Q: How does a small binder hold on to a site where nonpolar side chains such as methionine, valine and leucine lie close to charged ones and a polar loop? It has to cover the greasy surface without leaving polar groups buried and unpaired. The target is the cell division protein ZapA from Ruminococcus.

Target sequence: MSNKVKVVICGKDFTLQTAESSNYVFGLARTLESRITEITDANSSASPFTAAIMVGLATLDDLNKANAKLDSIRDQSKEYVDEAGKTRLERDAAMQQVEALKSRIAELERELREKDSK

Starting minibinder, 73 residues: GERERRQRIADRIIPSLVPMLRKMRSGSFSDPNTAKAARFLKPFQLQQAGEQAGTSPETVERTVEARVDELEQ

In silico complex, binder last:
Amino acid sequence: MSNKVKVVICGKDFTLQTAESSNYVFGLARTLESRITEITDANSSASPFTAAIMVGLATLDDLNKANAKLDSIRDQSKEYVDEAGKTRLERDAAMQQVEALKSRIAELERELREKDSK
Amino acid sequence: GERERRQRIADRIIPSLVPMLRKMRSGSFSDPNTAKAARFLKPFQLQQAGEQAGTSPETVERTVEARVDELEQ
């Protein structure tokens, strides 16, 4: 489902077709306009068009770097899960060995008591 | 003539870059994304200013930086 949302950015009207709420789109427009105007206020030789292009490039760079960081975190998380699984298996094996040794000790103690009563 | 026209352009254009370079130096942009966009914009604006002033982008940058240094004394 999509709606039409009208926004004004740097004095120009845009009608967008989107599934997002009007409030979400208004927030995007406000953020974009704020970034463009801060640049053009600080650099009167820059057009809003050129400033918008540079904001777009910066945003794409930020997005790519954020995605790469997410991939890194995902890989690290998988490594921790795999290591935890290995550790659980080692613990279980060790606990089985302890129980086997306990049983053997109990058996030997019983045999020793029998031997001492003869 | 042309020398005087180029000088008038330089007198207008070079000072227009000063506030941006000051904000870049001080880190006073509202958002890191905006600061990054300004860093992308800087070489383009230096090139354009150099072409309009009849000088190199390196000379433009040095001139603007000298002006920023003067203002920050």
């Amino acid at each position: 489902m999509s709606n039409k949302v009208k926004v004004v950015i740097c004095g120009k009207d845009f009608t967008l077709q989107t599934a997002e709420s009007s409030n979400y789109v208004f927030g995007l427009a406000r953020t974009l306009e704020s970034r463009i105007t801060e640049i053009t206020d600080a650099n009167s030789s820059a057009s809003p068009f050129t400033a918008a292009i540079m904001v777009g490039l910066a945003t794409l760079d930020d997005l790519n770097k954020a995605n790469a960081k997410l991939d890194s975190i995902r890989d690290q998380s998988k490594e921790y899960v795999d290591e935890a699984g290995k550790t659980r298996l080692e613990r279980d094996a060790a606990m089985q060995q302890v129980e086997a040794l306990k049983s053997r000790i109990a058996e030997l103690e019983r045999e020793l008591r029998e031997k001492d009563s003869k | 003539g042309e020398r005087e026209r180029r000088q008038r352009i330089a007198d207008r254009i070079i000072p227009s870059l000063v506030p941006m370079l000051r904000k870049m130096r001080s880190g006073s942009f509202s958002d890191p994304n905006t600061a990054k966009a300004a860093r992308f914009l800087k070489p383009f604006q230096l090139q354009q200013a150099g072409e309009q002033a009849g000088t190199s982008p390196e000379t433009v940058e040095r001139t603007v930086e000298a002006r920023v240094d003067e203002l920050e004394q």

A: All the structures and binding effects here come from computation, not measurement. The binder's second helix lays Ala37, Phe40 and Leu41 around target Met54, while its first helix and the following loop meet target Arg35, Glu38 and Ala42. Every mutation is in the binder, and each design is compared with its parent, the best design so far.

Q: Would Phe29Thr with Phe44Tyr leave the binder binding any differently?

A: Yes, far more weakly, by prediction. In the parent, loop residue Phe29 rests against target Glu38, and Phe44 in the second helix against target Thr50. The variant has no reliable placement, so losing one ring and adding a hydroxyl to the other are both suspects.

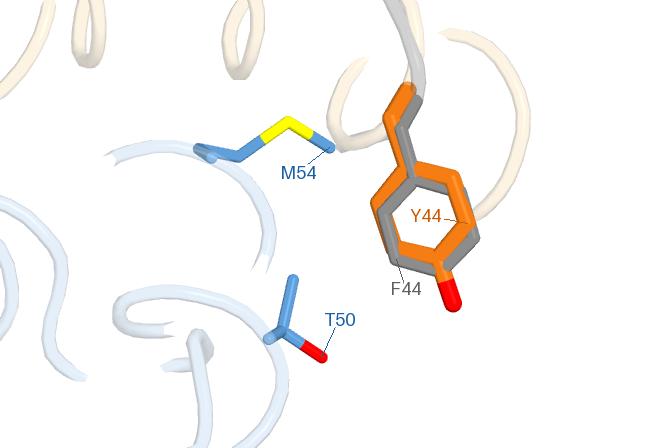
Phe44Tyr beside target Thr50 and Met54, with the old side chain gray, the new one orange and target residues blue. The close-ups each come from a single predicted structure, whose polar contacts are dashed; the text counts only contacts that most of the models share.

Q: Does the Asp31Ile variant bind more tightly than the parent?

A: No, it is predicted to bind far less tightly. Asp31 in the loop forms a salt bridge with target Arg35. Isoleucine cannot pair with that charge, which may be why no convincing complex emerges.

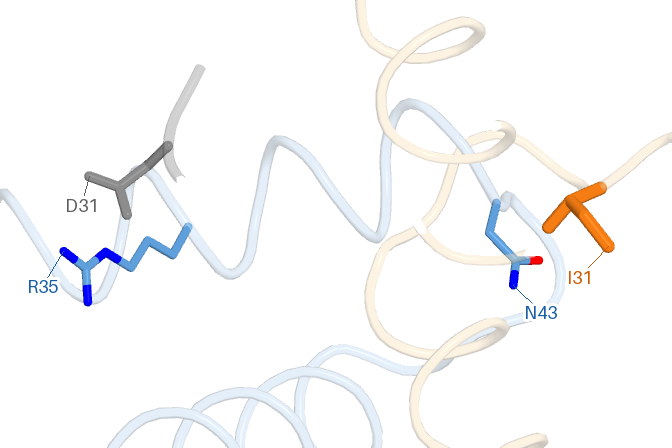
Asp31Ile overlaid on the parent's pose, near target Arg35 and Asn43.

Q: Do Ser30Arg and Ala37Leu weaken the interaction?

A: Yes, the predicted interaction weakens greatly. Ser30 hydrogen-bonds to target Glu38 through backbone and side chain, and Ala37 nestles against target Met54 and Val55. Larger residues may not fit, though their contacts are uncertain.

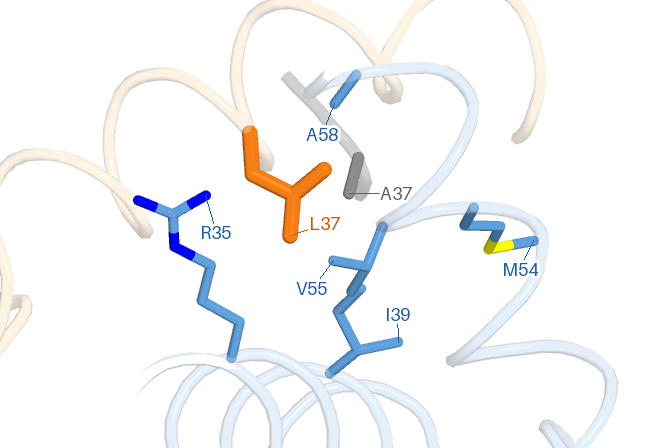
Ala37Leu among target Ile39, Met54, Val55 and Ala58.

Q: Would Val68Ala make any difference to binding?

A: No, essentially none is predicted. Neither residue at this third-helix position keeps contact with the target. The starting design remains the parent.

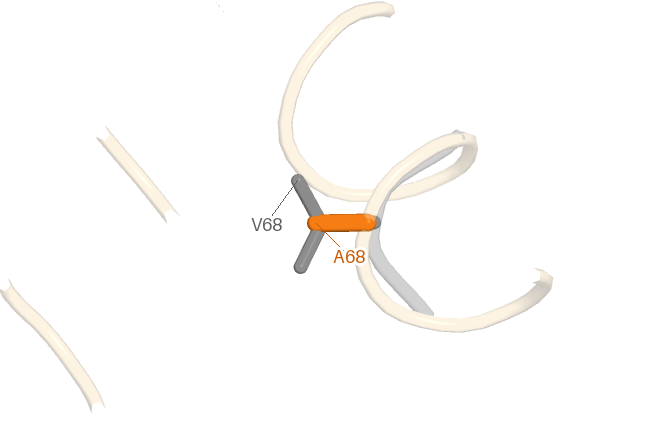
Val68Ala, with no target residue close enough to draw.

Q: Does the variant with Ser16Gly, Leu17Ala, Ser26Ala and Gln73Arg bind more tightly?

A: No, less tightly in the model. In the first helix, Ser16 hydrogen-bonds to target Ser45, whereas glycine only grazes nearby residues. Position 17 loses its faint touch on target Asn43, and positions 26 and 73 have no lasting contact either way. Binder Asn33 gains contact with target Ala58, while binder Gln45 leaves target Ala46. No single mutation can be blamed.

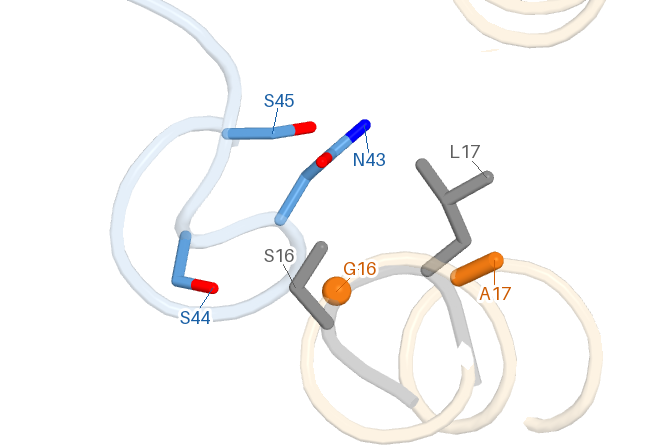
Ser16Gly and Leu17Ala beside target Asn43, Ser44 and Ser45.

Q: Do Ser16Asp, Phe29His, Ala37Ser and Leu41Ile weaken the interaction?

A: Yes, a large weakening is predicted. All four original residues touch the target, Ala37 and Leu41 both at target Met54. Added polarity or altered branching could disturb that nonpolar fit, but there is no dependable structure to tell.

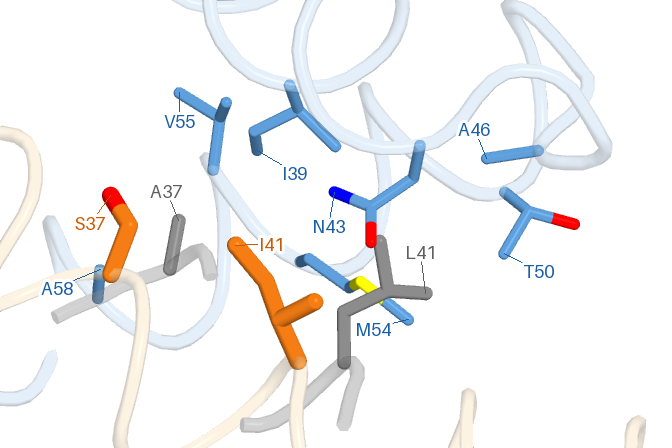
Leu41Ile and Ala37Ser near target Ile39, Met54 and Val55.

Q: Would Asp31Glu with Lys36Tyr change binding?

A: Yes, it is expected to be far weaker. Asp31 pairs with target Arg35, and Lys36 in the second helix with target Asp61 and Asp62. Glutamate keeps the charge but lengthens the reach, and tyrosine cannot form salt bridges. Either might unsettle the binder, whose position becomes uncertain.

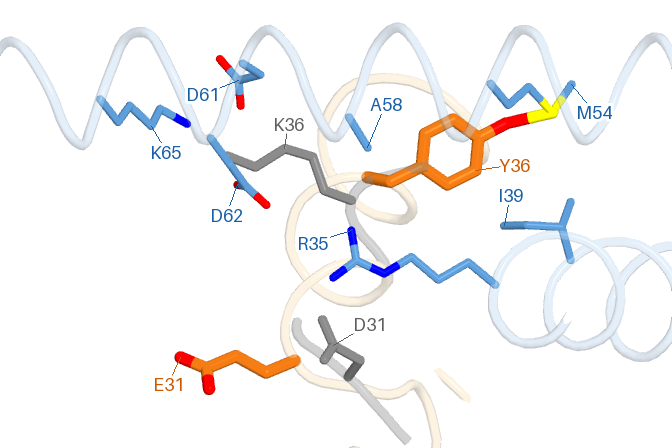
Lys36Tyr and Asp31Glu with target Arg35, Asp61, Asp62 and Lys65.

Q: Does the variant with Thr34Tyr and Phe44Ile bind more tightly?

A: No, far less tightly, as modelled. Thr34 in the second helix fits among target Arg35, Glu38 and Ile39, where tyrosine may be too bulky. Isoleucine may also cover target Thr50 less well than Phe44 does. The new contacts are unresolved.

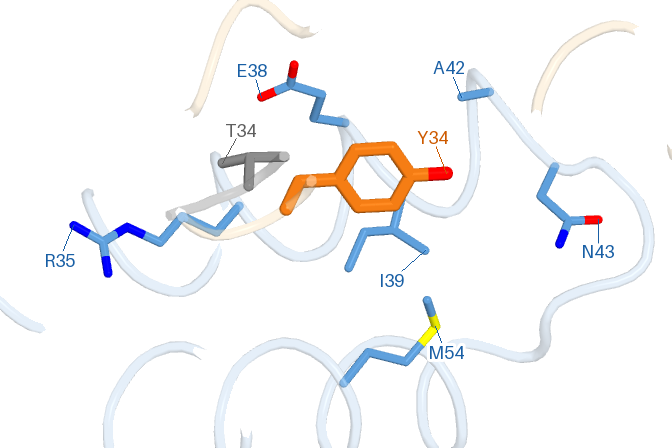
Thr34Tyr among target Arg35, Glu38 and Ile39.

Q: Do Pro43Glu and Thr63Ile weaken the interaction?

A: No, the predicted interaction tightens. Neither position, in the second and third helices respectively, steadily touches the target before or after. Elsewhere, binder Ser16 gains packing against target Ser45, and binder Leu41 against target Asn43 and Ala46, while binder Gln45 loses its contact with that alanine. Replacing proline may steady the helix, but the two mutations are not separated. This design becomes the parent.

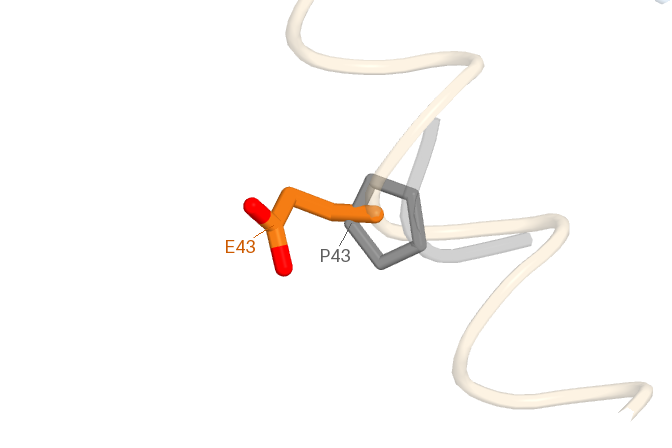
Pro43Glu, with no target residue near enough to show.

Q: Would Phe29Lys with Gln45Met bind any differently from this new parent?

A: Yes, far more weakly in the prediction. The parent's Phe29 lies against target Glu38, and its Gln45, in the second helix, hydrogen-bonds to target Asn43 and Ser45. Lysine lacks the ring and methionine the amide, and no trustworthy arrangement results.

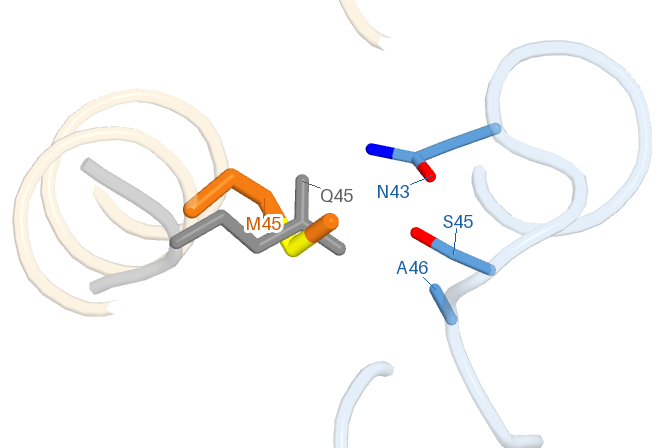
Gln45Met overlaid on the parent's pose, beside target Asn43, Ser45 and Ala46.

Q: Does the Phe29Asn variant bind more tightly?

A: No, it is computed to bind far less tightly. Exchanging the ring that meets target Glu38 for a small amide is enough to leave the complex ill-defined. Phenylalanine may cover the glutamate's carbon chain, support the binder's loop, or both.

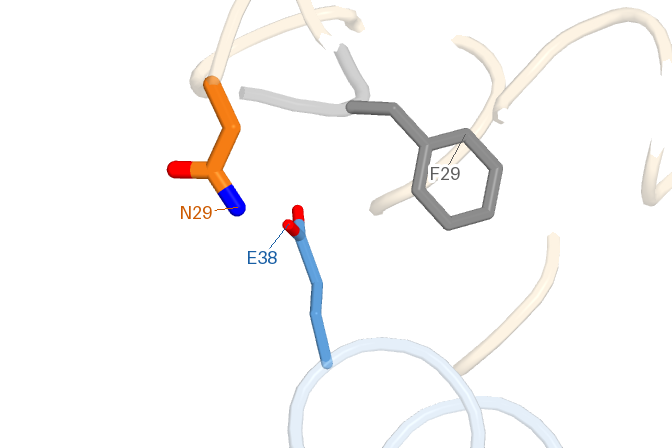
Phe29Asn overlaid on the parent's pose, next to target Glu38.

Q: Do Ala37Leu and Phe40Gln weaken the interaction?

A: Yes, severely, according to the prediction. Ala37 and Phe40 together cover target Met54, Val55, Leu57 and Ala58. Leucine may crowd this nonpolar patch and glutamine may be too polar for it, though neither can be placed reliably.

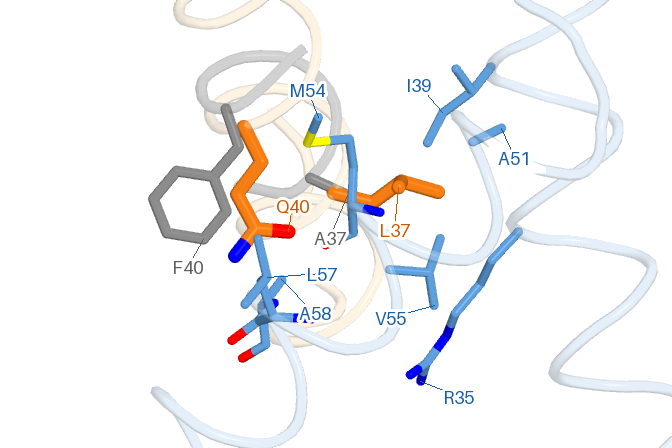
Ala37Leu and Phe40Gln overlaid on the parent's pose, by target Met54, Val55, Leu57 and Ala58.

Q: Would Thr34Gln alter binding?

A: Yes, predicted binding is weaker. Glutamine adds hydrogen bonds to target Glu38 and the backbone of target Arg35, but gives up threonine's contact with target Ile39. Binder Lys23 also loses its salt bridge to that glutamate, and binder Asn33 its hold on that arginine. These losses seem to outweigh the gains, which include contacts with target Ala42 and Thr59.

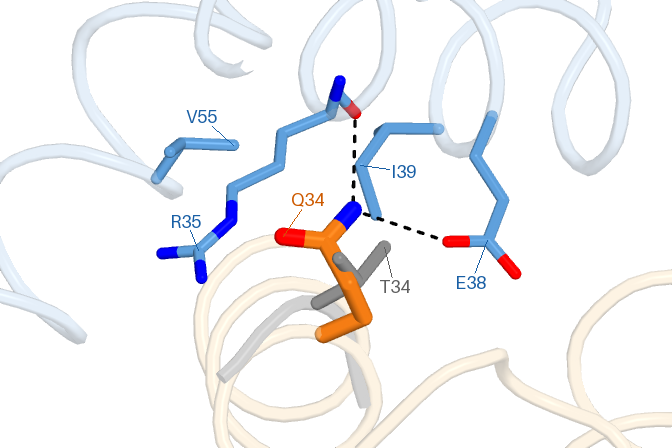
Thr34Gln with target Arg35, Glu38, Ile39 and Val55.

Q: Does the Asn33Arg variant bind more tightly?

A: No, about as tightly in the model. Asn33, in the second helix, hydrogen-bonds to target Arg35, Ala58, Thr59 and Asp62. Arginine makes a salt bridge to target Asp62, but binder Lys36 loses its own, and the new charge sits near the positive target Arg35. The effects plausibly cancel, and the parent stays.

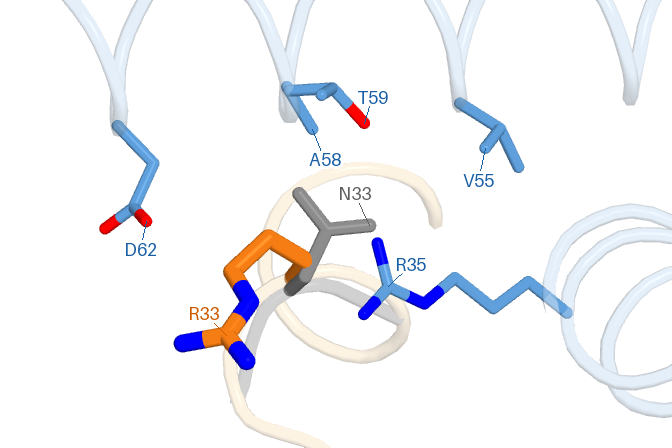
Asn33Arg near target Arg35, Thr59 and Asp62.

Q: Do Gly1Ser, Ser16Gly, Asn33Thr and Val68Ala weaken the interaction?

A: No, the modelled interaction tightens. Thr33 keeps a hydrogen bond to target Asp62 and sits against target Arg35 and Ala58, perhaps suiting this mixed surface with its hydroxyl and methyl groups. Gly16 loses the hydrogen bond to target Ser45, binder Asp31 comes near the like-charged target Glu38, and positions 1 and 68 stay off the interface. Val68Ala alone makes little predicted difference in the starting design, but the credit here cannot be divided. All four pass into the new parent.

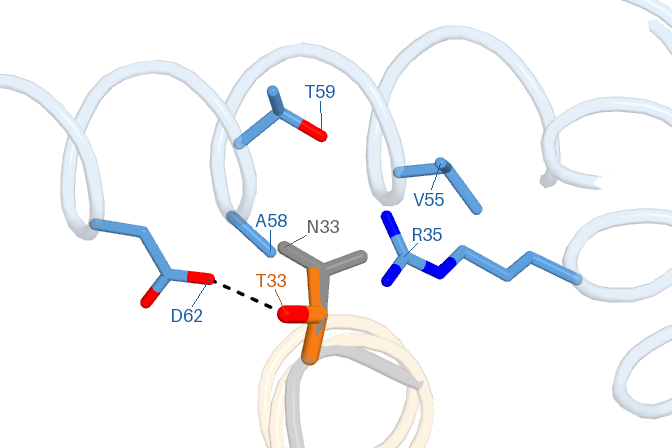
Asn33Thr near target Arg35, Ala58 and Asp62.

Q: Would Gly16Gln, Thr34Asp, Leu41Ser and Gln45Tyr change binding?

A: Yes, it is predicted to be far weaker. Gly16 only brushes the target, but Thr34 touches target Glu38, Leu41 meets target Ala46 and Met54, and Gln45 bonds to the target's loop. Aspartate could repel the glutamate, serine lose nonpolar contact, and tyrosine disrupt the hydrogen bonds. No credible structure distinguishes these possibilities.

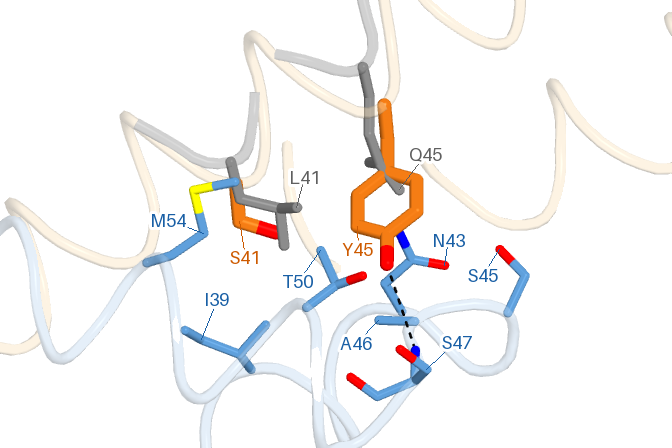
Gln45Tyr and Leu41Ser by target Asn43, Ser45, Ala46 and Met54.

Q: Does the Pro15Arg variant bind more tightly?

A: Yes, more tightly, by prediction. Neither residue holds a steady contact with the target, so contacts do not explain the gain. Arginine may favor the first helix by restoring the backbone hydrogen-bond donor that proline lacks. This design becomes the parent.

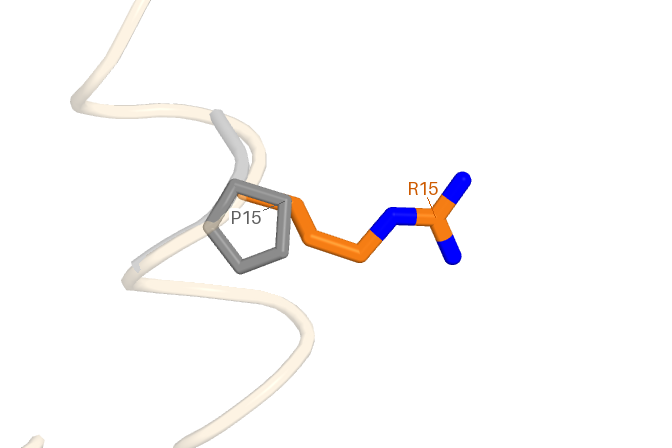
Pro15Arg, with no target residue within drawing range.

Q: Do Phe29Gln and Ala37Pro weaken the interaction?

A: Yes, the computed interaction weakens sharply. The ring against target Glu38 is gone, and proline may distort the second helix where it meets target Met54 and Val55. How this variant would sit is unclear.

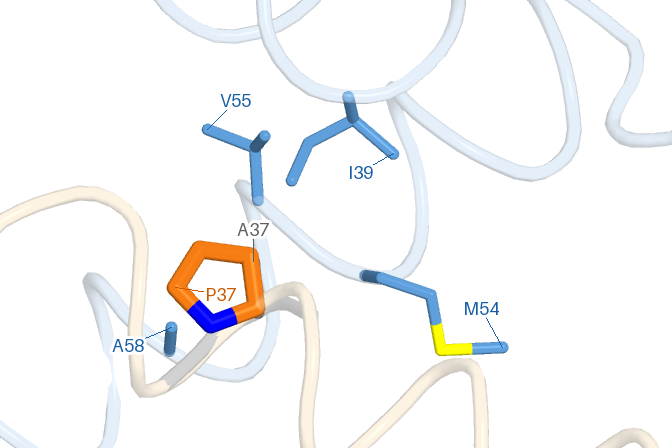
Ala37Pro among target Ile39, Met54, Val55 and Ala58.

Q: Would Gly16Ser, Phe29Tyr, Thr34Ile and Phe40Glu make a difference?

A: Yes, far weaker binding is expected. Serine restores the original residue at the interface's edge, while Phe29 and Thr34, both against target Glu38, grow larger. Glutamate puts a charge where Phe40 covers target Met54, Leu57 and Ala58. That looks costly, but without a well-defined complex the cause remains open.

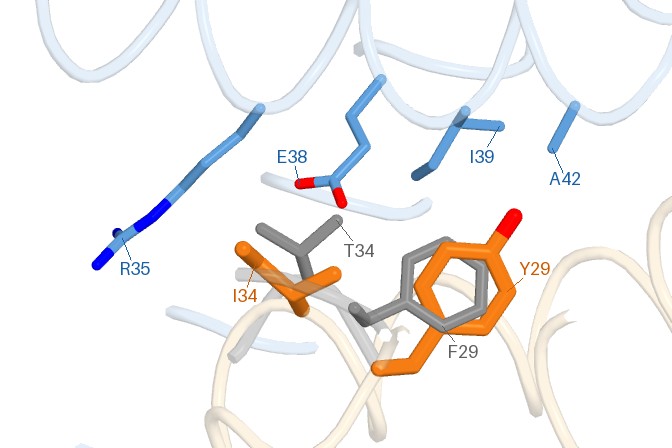
Thr34Ile and Phe29Tyr overlaid on the parent's pose, near target Arg35, Glu38, Ile39 and Ala42.

Q: Which design is best overall?

A: The one carrying Gly1Ser, Pro15Arg, Ser16Gly, Asn33Thr, Pro43Glu, Thr63Ile and Val68Ala. It is predicted to bind far better than the start, with a confidently modelled interface.

Final sequence: SERERRQRIADRIIRGLVPMLRKMRSGSFSDPTTAKAARFLKEFQLQQAGEQAGTSPETVERIVEARADELEQ

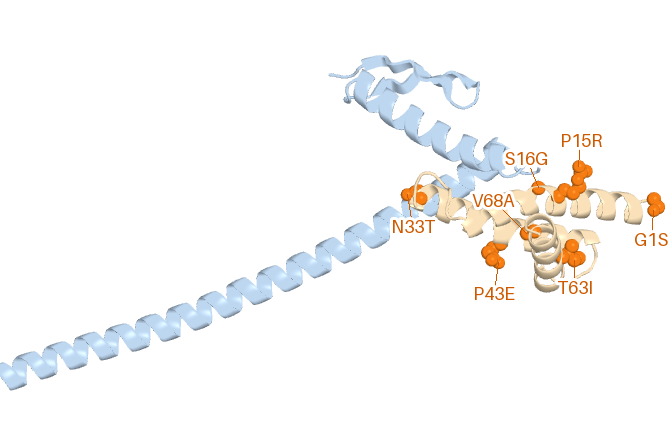
The final complex, with the target pale blue, the binder pale orange and side chains that differ from the start as orange spheres.

Q: What does this target want from a binder?

A: The predictions favor a nonpolar helix face over target Met54 and its neighbors, with small Ala37 beside larger Phe40, Leu41 and Phe44. Around it they favor complementary charges: Asp31 for target Arg35, Lys23 for target Glu38, and Lys36 for target Asp61 and Asp62. Binder Ser30, Thr33, Gln45 and the backbone of Met20 supply hydrogen bonds.

Single mutations give the clearest support to aromatic Phe29, acidic Asp31 and compact Thr34, while position 33 tolerates several polar side chains. Combined mutations suggest, less firmly, avoiding bulk or proline at 37 and polar residues at 40 and 41. Two of the predicted gains involve replacing a helical proline that has no steady target contact, so the predictions favor preserving the central contacts while refining the helices that carry them.